# Substitutions in an antibody Fv against a thioesterase domain-containing protein

The target was a thioesterase domain-containing protein from Rhodobacterales.

Target sequence: MKDTAPTPPDDSWHPVEDGGFIHHVGPIWYRETEGHPQRIGFRAADHHRNLNGVVQGGMLMTLADRGLGRIARRCHGGNPVATVNFSYDFLGAARIGRFVEVRPRIVRETGSLIWMVGEILADGELIGRAHGIWKKLKRKPET

Starting Fv, with its heavy chain (HC) and light chain (LC) each numbered sequentially: VH: QVQLVQSGAEVKKPGSSVKVSCKASGGSIKYSTMHWVRQAPGQGLEWIGRIRFYSGRTNYNQKFKGRATITADKSTSTAYMELSSLRSEDTAVYYCARSVFRDDILTYYWGQGTLVTVSS VL: QIQLTQSPSSLSASVGDRVTITCSASSSVYDLYWYQQKPGKAPKAWIYYIKYLYSGVPSRFSGSGSGTDYTLTISSLQPEDFATYYCQQHNPQGTTFGGGTKVEIK

A model of the two together, with the target as the first chain:
């Protein structure tokens, strides 16, 4: 079995230094491209696998929640947001070695709420769909 | 947090080469990108190039392609920039800078700078 | 590669003045950043994603722009704002800085 380093597909992806849970399950990568929304992804590695040898479903949901929430946070000027609702449809498995990414899209934005949808792909193959609602939170004091 | 410490100032003759080092400490740089940027006296910032620690891949400002070589040693968490065929206009402070996304923001952490003086 | 042209290259202004610095890109950029640099010091991150202030940056600073034309504005210049300001972009091929704008107190 060929080992796959936890690296992105190309140099358009940049590493993320997030603390807490994301740090534990990462590394996670952001892609910057002209225009928005920005994508988030990870290389499926041994520490992501479930008992069936594919990526744990919870990791796919974690990436999707983070990826949609990141765009929601950007809509709120970089200020905090909180997940109000999140749903994920598992359409296919992600095999170890593939690069999994989220392609988010804004559906609606109000003064207090942001509706998001997204597609989850493994090496370009659709493996999931997600939607959710984020609440805009007040800016926290600088720490 | 990750701190970047660069090698000391150097005085070089025209036509020679210089190799500046940048050692990271106080954290993991496994997935970091290290940039090299210079600033000649009284002049603006000029990006030389970058290396990604995890892959070893480099990108260079076209102006320096052929003269600049950026390398990294993962085992010592050290990046290097070598500039060959030095000229007096290469006199500058040379900075390393680590880039990473933190809270959705591309963030640069700078080294202290290394003065390289090229004179006959 | 993308060129960033800042203007003016320098300016003199009094405390309390409104100061505007421009940055023009040769083609569309991903995002545009601003840095402040004081003599003898490394640059400090100032504005990200065109208009958002880094932590600790005073609210008198603002950024705006789209496409290829971007501005940094200081609404009421203070003595500590005497510095050189650089715009910066990055993409998969690399990073470019503008030539800088030196803000001097009259």
């Amino acid at each position: 079995m060929k080992d796959t380093a936890p690296t992105p597909p190309d140099d358009s992806w940049h590493p993320v230094e997030d603390g807490g849970f994301i740090h534990h399950v990462g590394p996670i990568w952001y892609r910057e491209t002209e225009g928005h929304p920005q994508r988030i992804g990870f290389r499926a590695a041994d520490h992501h696998r479930n008992l069936n040898g594919v990526v744990q479903g919870g990791m796919l949901m974690t990436l999707a929640d983070r990826g949609l929430g990141r765009i929601a946070r950007r809509c709120h000027g970089g200020n905090p947001v909180a997940t109000v609702n999140f749903s994920y449809d598992f359409l296919g498995a992600a095999r170890i070695g593939r690069f999994v990414e989220v392609r988010p899209r804004i559906v609606r934005e109000t003064g207090s709420l942001i509706w998001m949808v997204g597609e989850i792909l493994a090496d370009g193959e659709l493996i999931g769909r997600a939607h959710g609602i984020w609440k805009k939170l007040k800016r926290k004091p600088e720490t | 947090q990750v701190q970047l410490v660069q090698s000391g100032a150097e005085v070089k003759k025209p036509g020679s080469s210089v190799k500046v080092s940048c050692k990271a400490s106080g954290g993991s740089i496994k997935y970091s990108t290290m940039h090299w940027v210079r600033q000649a006296p009284g002049q603006g910032l000029e990006w030389i190039g970058r290396i990604r620690f995890y892959s070893g891949r480099t990108n260079y400002n076209q102006k320096f392609k052929g003269r600049a070589t950026i390398t990294a040693d993962k085992s010592t968490s050290t990046a290097y920039m070598e500039l060959s065929s030095l000229r007096s206009e290469d006199t500058a402070v040379y900075y390393c800078a680590r880039s990473v996304f933190r809270d959705d923001i591309l963030t640069y952490y700078w080294g202290q700078g290394t003065l390289v003086t090229v004179s006959s | 590669q993308i060129q960033l042209t800042q203007s003016p290259s320098s300016l003199s202004a009094s405390v309390g003045d409104r100061v505007t610095i421009t940055c023009s890109a040769s083609s569309s950029v991903y995002d545009l950043y601003w840095y402040q640099q004081k003599p003898g010091k490394a640059p400090k991150a100032w504005i990200y994603y065109i208009k958002y202030l880094y932590s600790g940056v005073p609210s008198r600073f603002s950024g705006s722009g789209s496409g290829t034309d971007y501005t940094l504005t200081i609404s009421s210049l203070q003595p500590e704002d005497f510095a050189t300001y650089y715009c910066q972009q990055h993409n998969p091929q690399g990073t470019t800085f503008g030539g800088g704008t030196k803000v001097e107190i009259k």

All structures and binding effects described here were predicted by a model, and none was measured in an experiment.

## 1. HC Arg102Glu

HC Arg102Glu, in CDR-H3, was disfavored by the calculation. The arginine had formed a salt bridge with target Glu17, and with glutamate in its place the model could not settle on a binding mode. Losing that charge pair was the likely cause. The starting design remained the parent sequence.

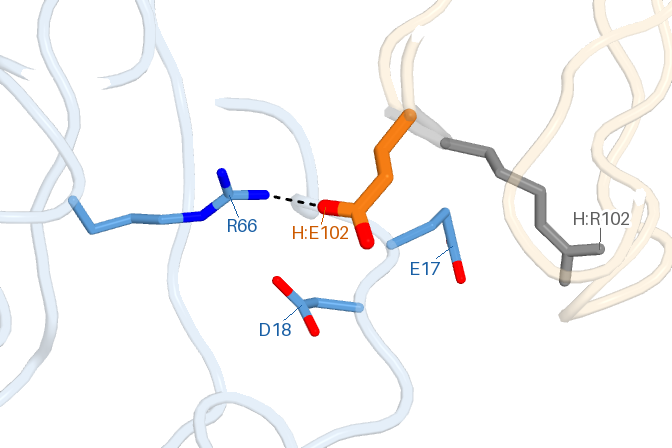
HC Arg102Glu, with the old side chain in gray, the new one in orange, and target Glu17, Asp18 and Arg66 in blue. The close-ups each come from a single predicted structure, whose polar contacts are dashed; the discussion ignores those that don't recur across predictions.

## 2. LC Tyr52Ser

The CDR-L2 mutant LC Tyr52Ser came out ahead in the prediction. Tyrosine had rested against target Gly77, whereas serine made no consistent contact. A small side chain may have fitted more easily beside this target loop, although the contacts alone did not explain the gain. This mutant became the parent sequence.

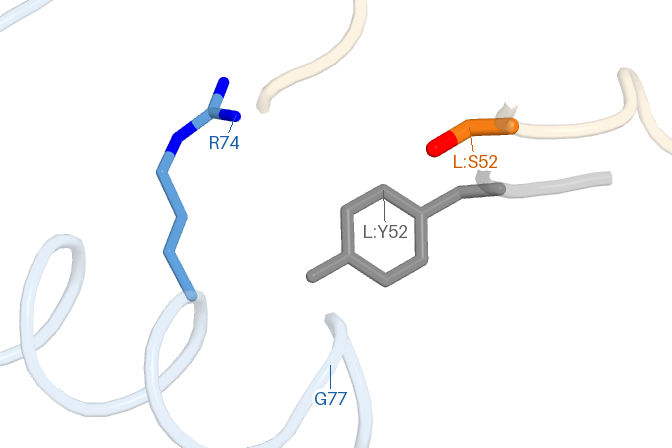
LC Tyr52Ser beside target Arg74 and Gly77.

## 3. HC Arg52Lys and LC Pro92Asp

Pairing HC Arg52Lys in CDR-H2 with LC Pro92Asp in CDR-L3 left predicted affinity about the same. Lysine still lay against target Asp11, but traded arginine's salt bridge and hydrogen bond there for hydrogen bonds to target His14 and the Trp13 backbone. The new aspartate touched target Ser12, as proline had. The exchanged polar contacts may have balanced out, and neither substitution was kept.

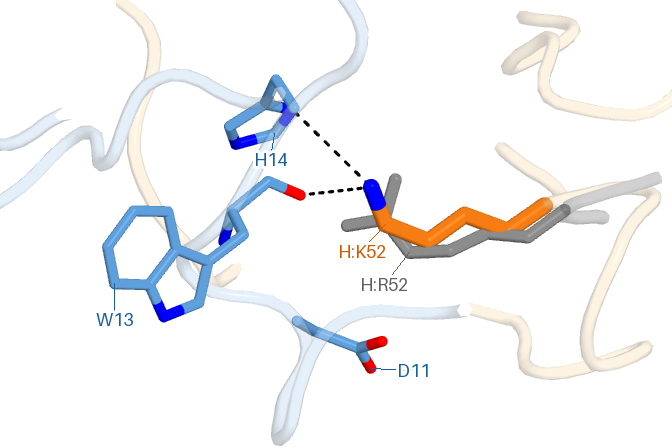
HC Arg52Lys with target Asp11, Trp13 and His14.

## 4. HC Arg102Asn

With HC Arg102Asn, the Fv was much less likely to bind, by the model. Neutral, shorter asparagine could not reproduce the salt bridge to target Glu17, and no reliable complex emerged. Both replacements at this position suggested a need for a long, positive side chain, though charge did not explain why asparagine cost more than glutamate had. The parent sequence stood.

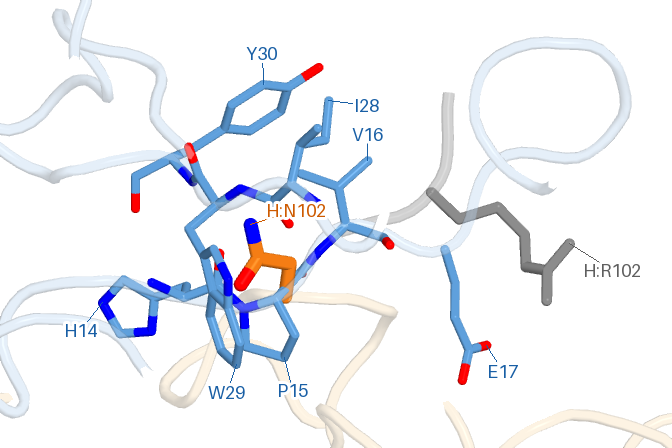
HC Arg102Asn laid onto the parent's pose, near target residues including Val16, Glu17 and Tyr30.

## 5. HC Arg102Tyr and HC Asp104Leu

The CDR-H3 double mutant HC Arg102Tyr with HC Asp104Leu came out far behind in the prediction and was dropped. In the parent sequence, HC Arg102 had paired with target Glu17, and HC Asp104 with Arg70 on a target helix. Two uncharged replacements could form neither salt bridge, and the Fv's placement became uncertain. The loss could not be divided between them.

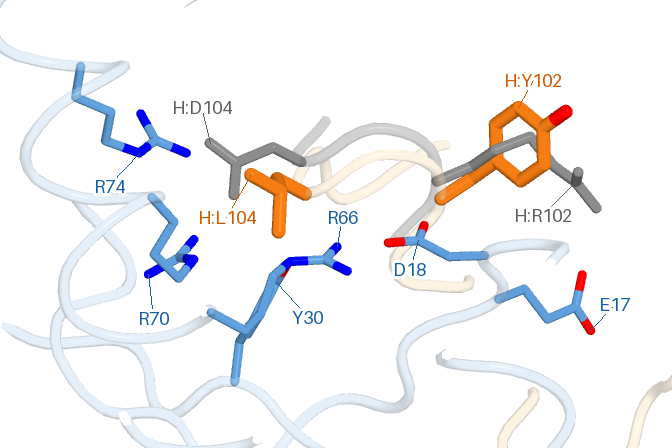
HC Arg102Tyr and HC Asp104Leu laid onto the parent's pose, near target Glu17, Asp18, Arg66 and Arg70.

## 6. HC Ser28Met

The calculation was essentially indifferent to HC Ser28Met in CDR-H1. Serine had only grazed target Glu17. Methionine packed against target Glu17 and His23 and hydrogen-bonded to Glu17 through its backbone, while HC Tyr31 gained contact with target Pro15. The cost of ordering a flexible side chain may have offset the added contact. The substitution was not carried forward.

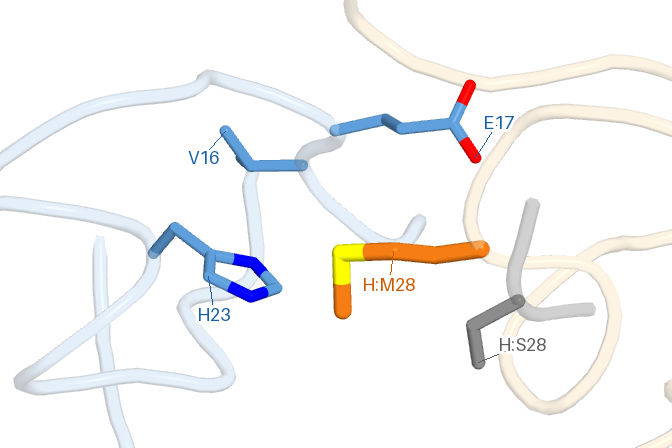
HC Ser28Met with target Val16, Glu17 and His23.

## 7. HC Arg52Asn and LC Tyr30Arg

HC Arg52Asn, together with LC Tyr30Arg in CDR-L1, came out about level with the parent sequence in the prediction. Asparagine hydrogen-bonded to target Asp11 without arginine's salt bridge or packing. LC Tyr30 had leaned on target Gly35, and its replacement only brushed Thr33, Glu34 and Gly35. Neither original side chain appeared essential, but the parent sequence was retained.

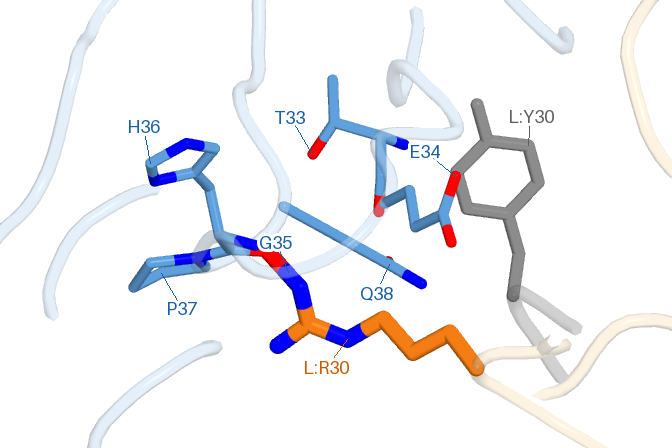
LC Tyr30Arg along target Thr33 to Gln38, with the parent laid onto the mutant's pose.

## 8. HC Arg57Ser

Predicted affinity was higher with HC Arg57Ser in CDR-H2. The salt bridge from this position to target Asp11 gave way to a serine hydrogen bond, and HC Arg50 formed its own salt bridge with Asp11. The smaller residue plausibly let a neighboring arginine reach the carboxylate while still offering a polar partner. The substitution joined the parent sequence.

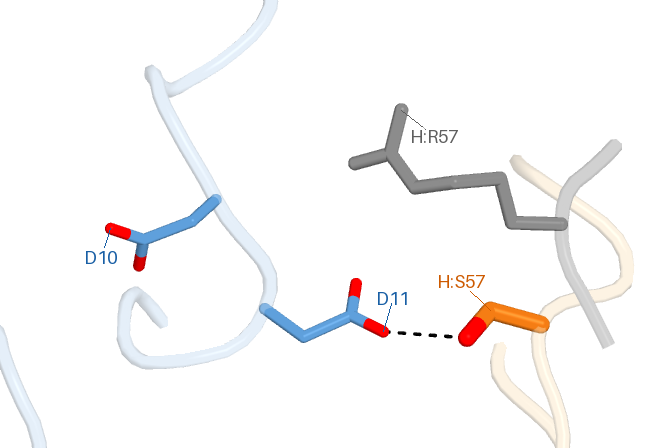
HC Arg57Ser beside target Asp10 and Asp11.

## 9. HC Phe101Glu

HC Phe101Glu, in CDR-H3, was neither favored nor disfavored by the calculation. Glutamate preserved the main-chain hydrogen bond with target Glu17 and the packing against target Val16 and Tyr30. It lost contact with target His14 but gained a salt bridge to Arg70. Elsewhere, LC Lys51 met target Cys75, and HC Asp104 lost a hydrogen bond to target Tyr30. Gains and losses seemed to cancel, and phenylalanine stayed.

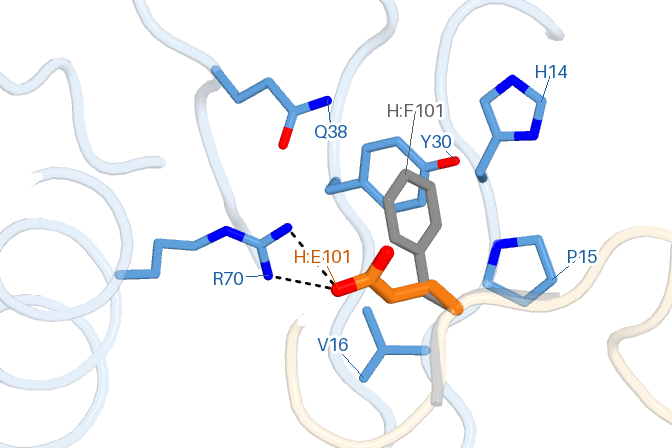
HC Phe101Glu among target His14, Val16, Tyr30 and Arg70.

## 10. HC Asp103Gly and HC Leu106Glu

The calculation favored the CDR-H3 combination of HC Asp103Gly and HC Leu106Glu. HC Asp103 had sat near another negative charge, target Asp18. Glycine removed that charge, and its backbone hydrogen-bonded to target Tyr30, Arg66 and the Glu17 main chain. Neither residue at HC position 106 engaged the target consistently. HC Ser57 also packed against target Asp11, while HC Arg52 lost its salt bridge there.

Less repulsion and a closer backbone fit offered a plausible explanation, but the two substitutions were not separated. Both entered the parent sequence.

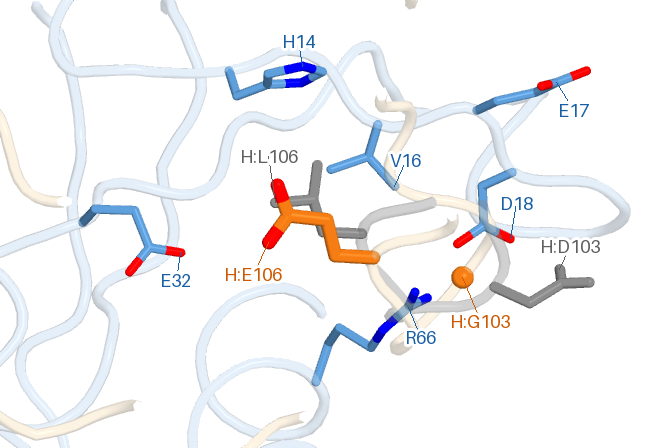
HC Asp103Gly and HC Leu106Glu, with target residues including Glu17, Asp18 and Arg66.

## 11. HC Ser57Leu

HC Ser57Leu lowered predicted affinity. Leucine still touched target Asp11 but had no hydroxyl with which to hydrogen-bond. HC Arg50 gained a salt bridge to target Glu32, while LC Lys51 lost contact with target Gly77 and LC Ser52 lost a hydrogen bond it had by then acquired to the target Gly78 backbone. Serine was kept, and its lead over both arginine and leucine suggested a site for a small polar residue.

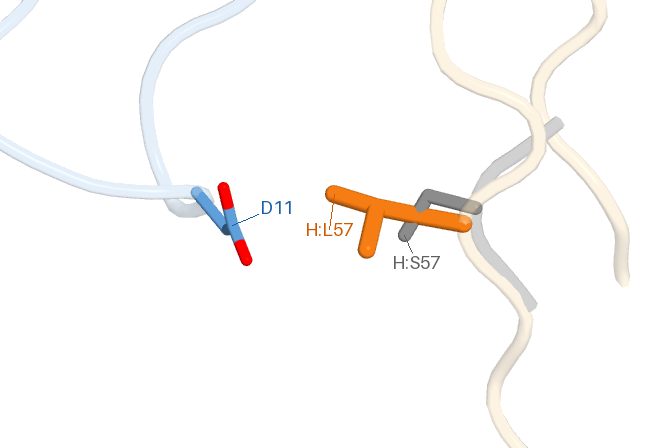
HC Ser57Leu beside target Asp11, with the parent laid onto the mutant's pose.

## 12. HC Asp104Gly and LC Asp31Ser

By the model, the mutant carrying HC Asp104Gly and the CDR-L1 substitution LC Asp31Ser was far less likely to bind. HC Asp104 had formed salt bridges with target Arg66 and Arg73 and lain against Arg70, while LC Asp31 had paired with target Arg74. Without the two carboxylates, no dependable complex was predicted. This basic helical surface probably needed acidic partners, though their separate shares were unknown. Both aspartates were retained.

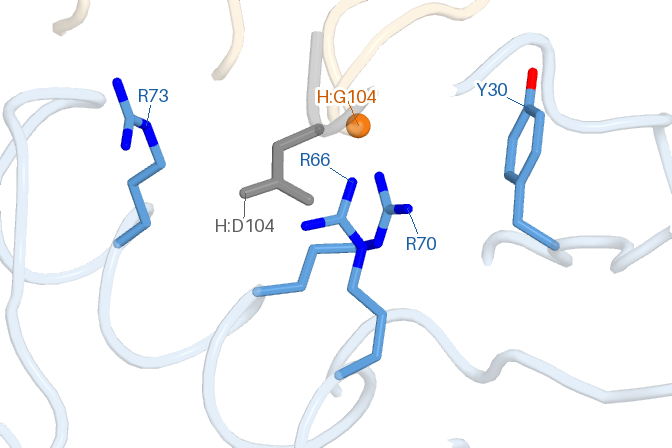
HC Asp104Gly with target Tyr30, Arg66, Arg70 and Arg73.

## 13. HC Gly103Asn

HC Gly103Asn fell behind the parent sequence in the prediction. Glycine's backbone hydrogen bonds to target Glu17, Tyr30 and Arg66 disappeared, leaving only glancing contact with Glu17 and Asp18. HC Val100 gained packing against target Glu17, and HC Ser57 lost its packing against target Asp11. Because asparagine is neutral, the result suggested that glycine's size or backbone freedom mattered beyond the absence of charge. Glycine stayed.

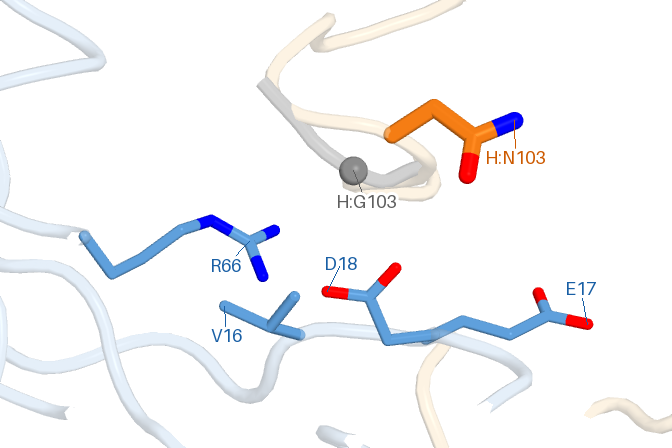
HC Gly103Asn with target Val16, Glu17, Asp18 and Arg66.

## 14. LC His90Arg and LC Pro92Asp

Predicted affinity was much lower for LC His90Arg with LC Pro92Asp, both in CDR-L3. Arginine, like histidine, hardly reached target Glu32, and aspartate kept proline's contact with target Ser12 but not with Glu32. LC Lys51 lost its hold on target Cys75 and Gly77, and HC Ser57 its packing against target Asp11. HC Tyr31 gained contact with target Pro27 and Trp29, and HC Tyr54 with target Pro8.

These scattered changes suggested that the Fv had shifted. LC Pro92Asp had been tolerated in mutant 3, which cast suspicion on the arginine, but the different background left this unresolved. Neither substitution was kept.

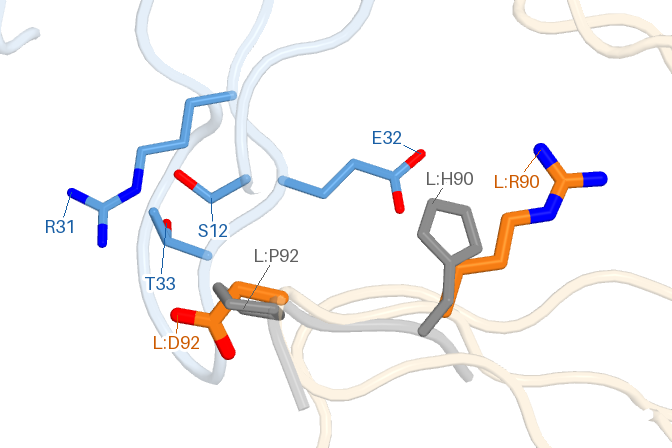
LC His90Arg and LC Pro92Asp near target Ser12, Arg31, Glu32 and Thr33.

## 15. HC Arg52Ile and HC Asp104Lys

HC Arg52Ile plus HC Asp104Lys was strongly disfavored by the calculation. HC Arg52 had contacted target His14 and hydrogen-bonded to the Asp11 backbone, while HC Asp104 had paired with target Arg66 and Arg73. The mutant could not be placed reliably. Lysine would be expected to repel those arginines, although the nonpolar isoleucine may also have contributed. The parent sequence was unchanged.

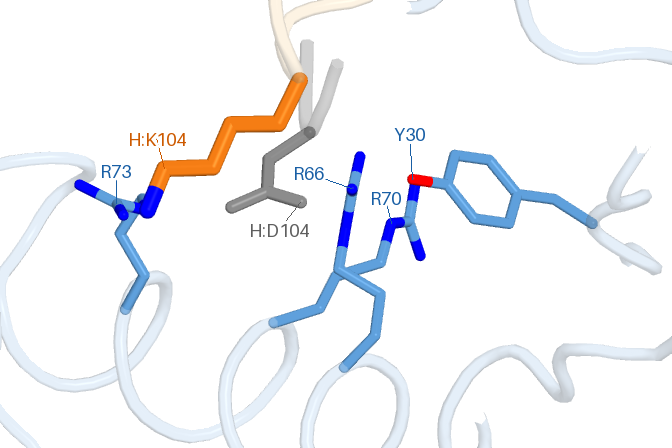
HC Asp104Lys laid onto the parent's pose, with target Tyr30, Arg66, Arg70 and Arg73.

## The final design and what the predictions favored

Mutant 10 was the best overall, carrying LC Tyr52Ser, HC Arg57Ser, HC Asp103Gly and HC Leu106Glu. It came out far ahead of the starting design in the prediction, with a confidently modelled interface.

Final sequence: VH: QVQLVQSGAEVKKPGSSVKVSCKASGGSIKYSTMHWVRQAPGQGLEWIGRIRFYSGSTNYNQKFKGRATITADKSTSTAYMELSSLRSEDTAVYYCARSVFRGDIETYYWGQGTLVTVSS VL: QIQLTQSPSSLSASVGDRVTITCSASSSVYDLYWYQQKPGKAPKAWIYYIKSLYSGVPSRFSGSGSGTDYTLTISSLQPEDFATYYCQQHNPQGTTFGGGTKVEIK

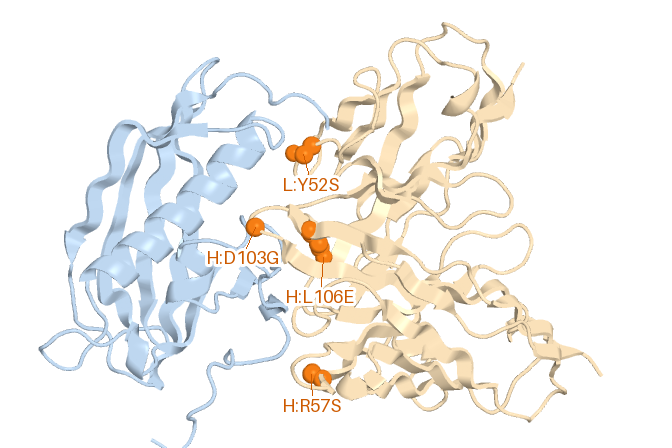
The whole final complex, with the target in pale blue, the binder in pale orange, and side chains that differ from the start as orange spheres.

The predictions favored a CDR-H3 that matched two oppositely charged target patches. Arginine at HC 102, paired with target Glu17, had the clearest support from single substitutions. Acidic residues at HC 104 and LC 31 complemented target Arg66, Arg73 and Arg74, although they were only changed in double mutants. Glycine at HC 103 allowed backbone hydrogen bonding to both patches, and HC 101 accepted phenylalanine or glutamate with its main-chain bond intact.

Around this core, the model preferred small polar residues: serine at HC 57 beside target Asp11, with HC Arg50 supplying the counter-charge, and serine at LC 52 beside target Gly77 and Gly78. Changes to avoid were replacing HC Arg102, stripping the acids that faced the target helix, adding a side chain at HC 103, placing a bulky residue at HC 57, and combining LC Arg90 with LC Asp92. Added contact alone, as at HC 28, did not raise predicted affinity.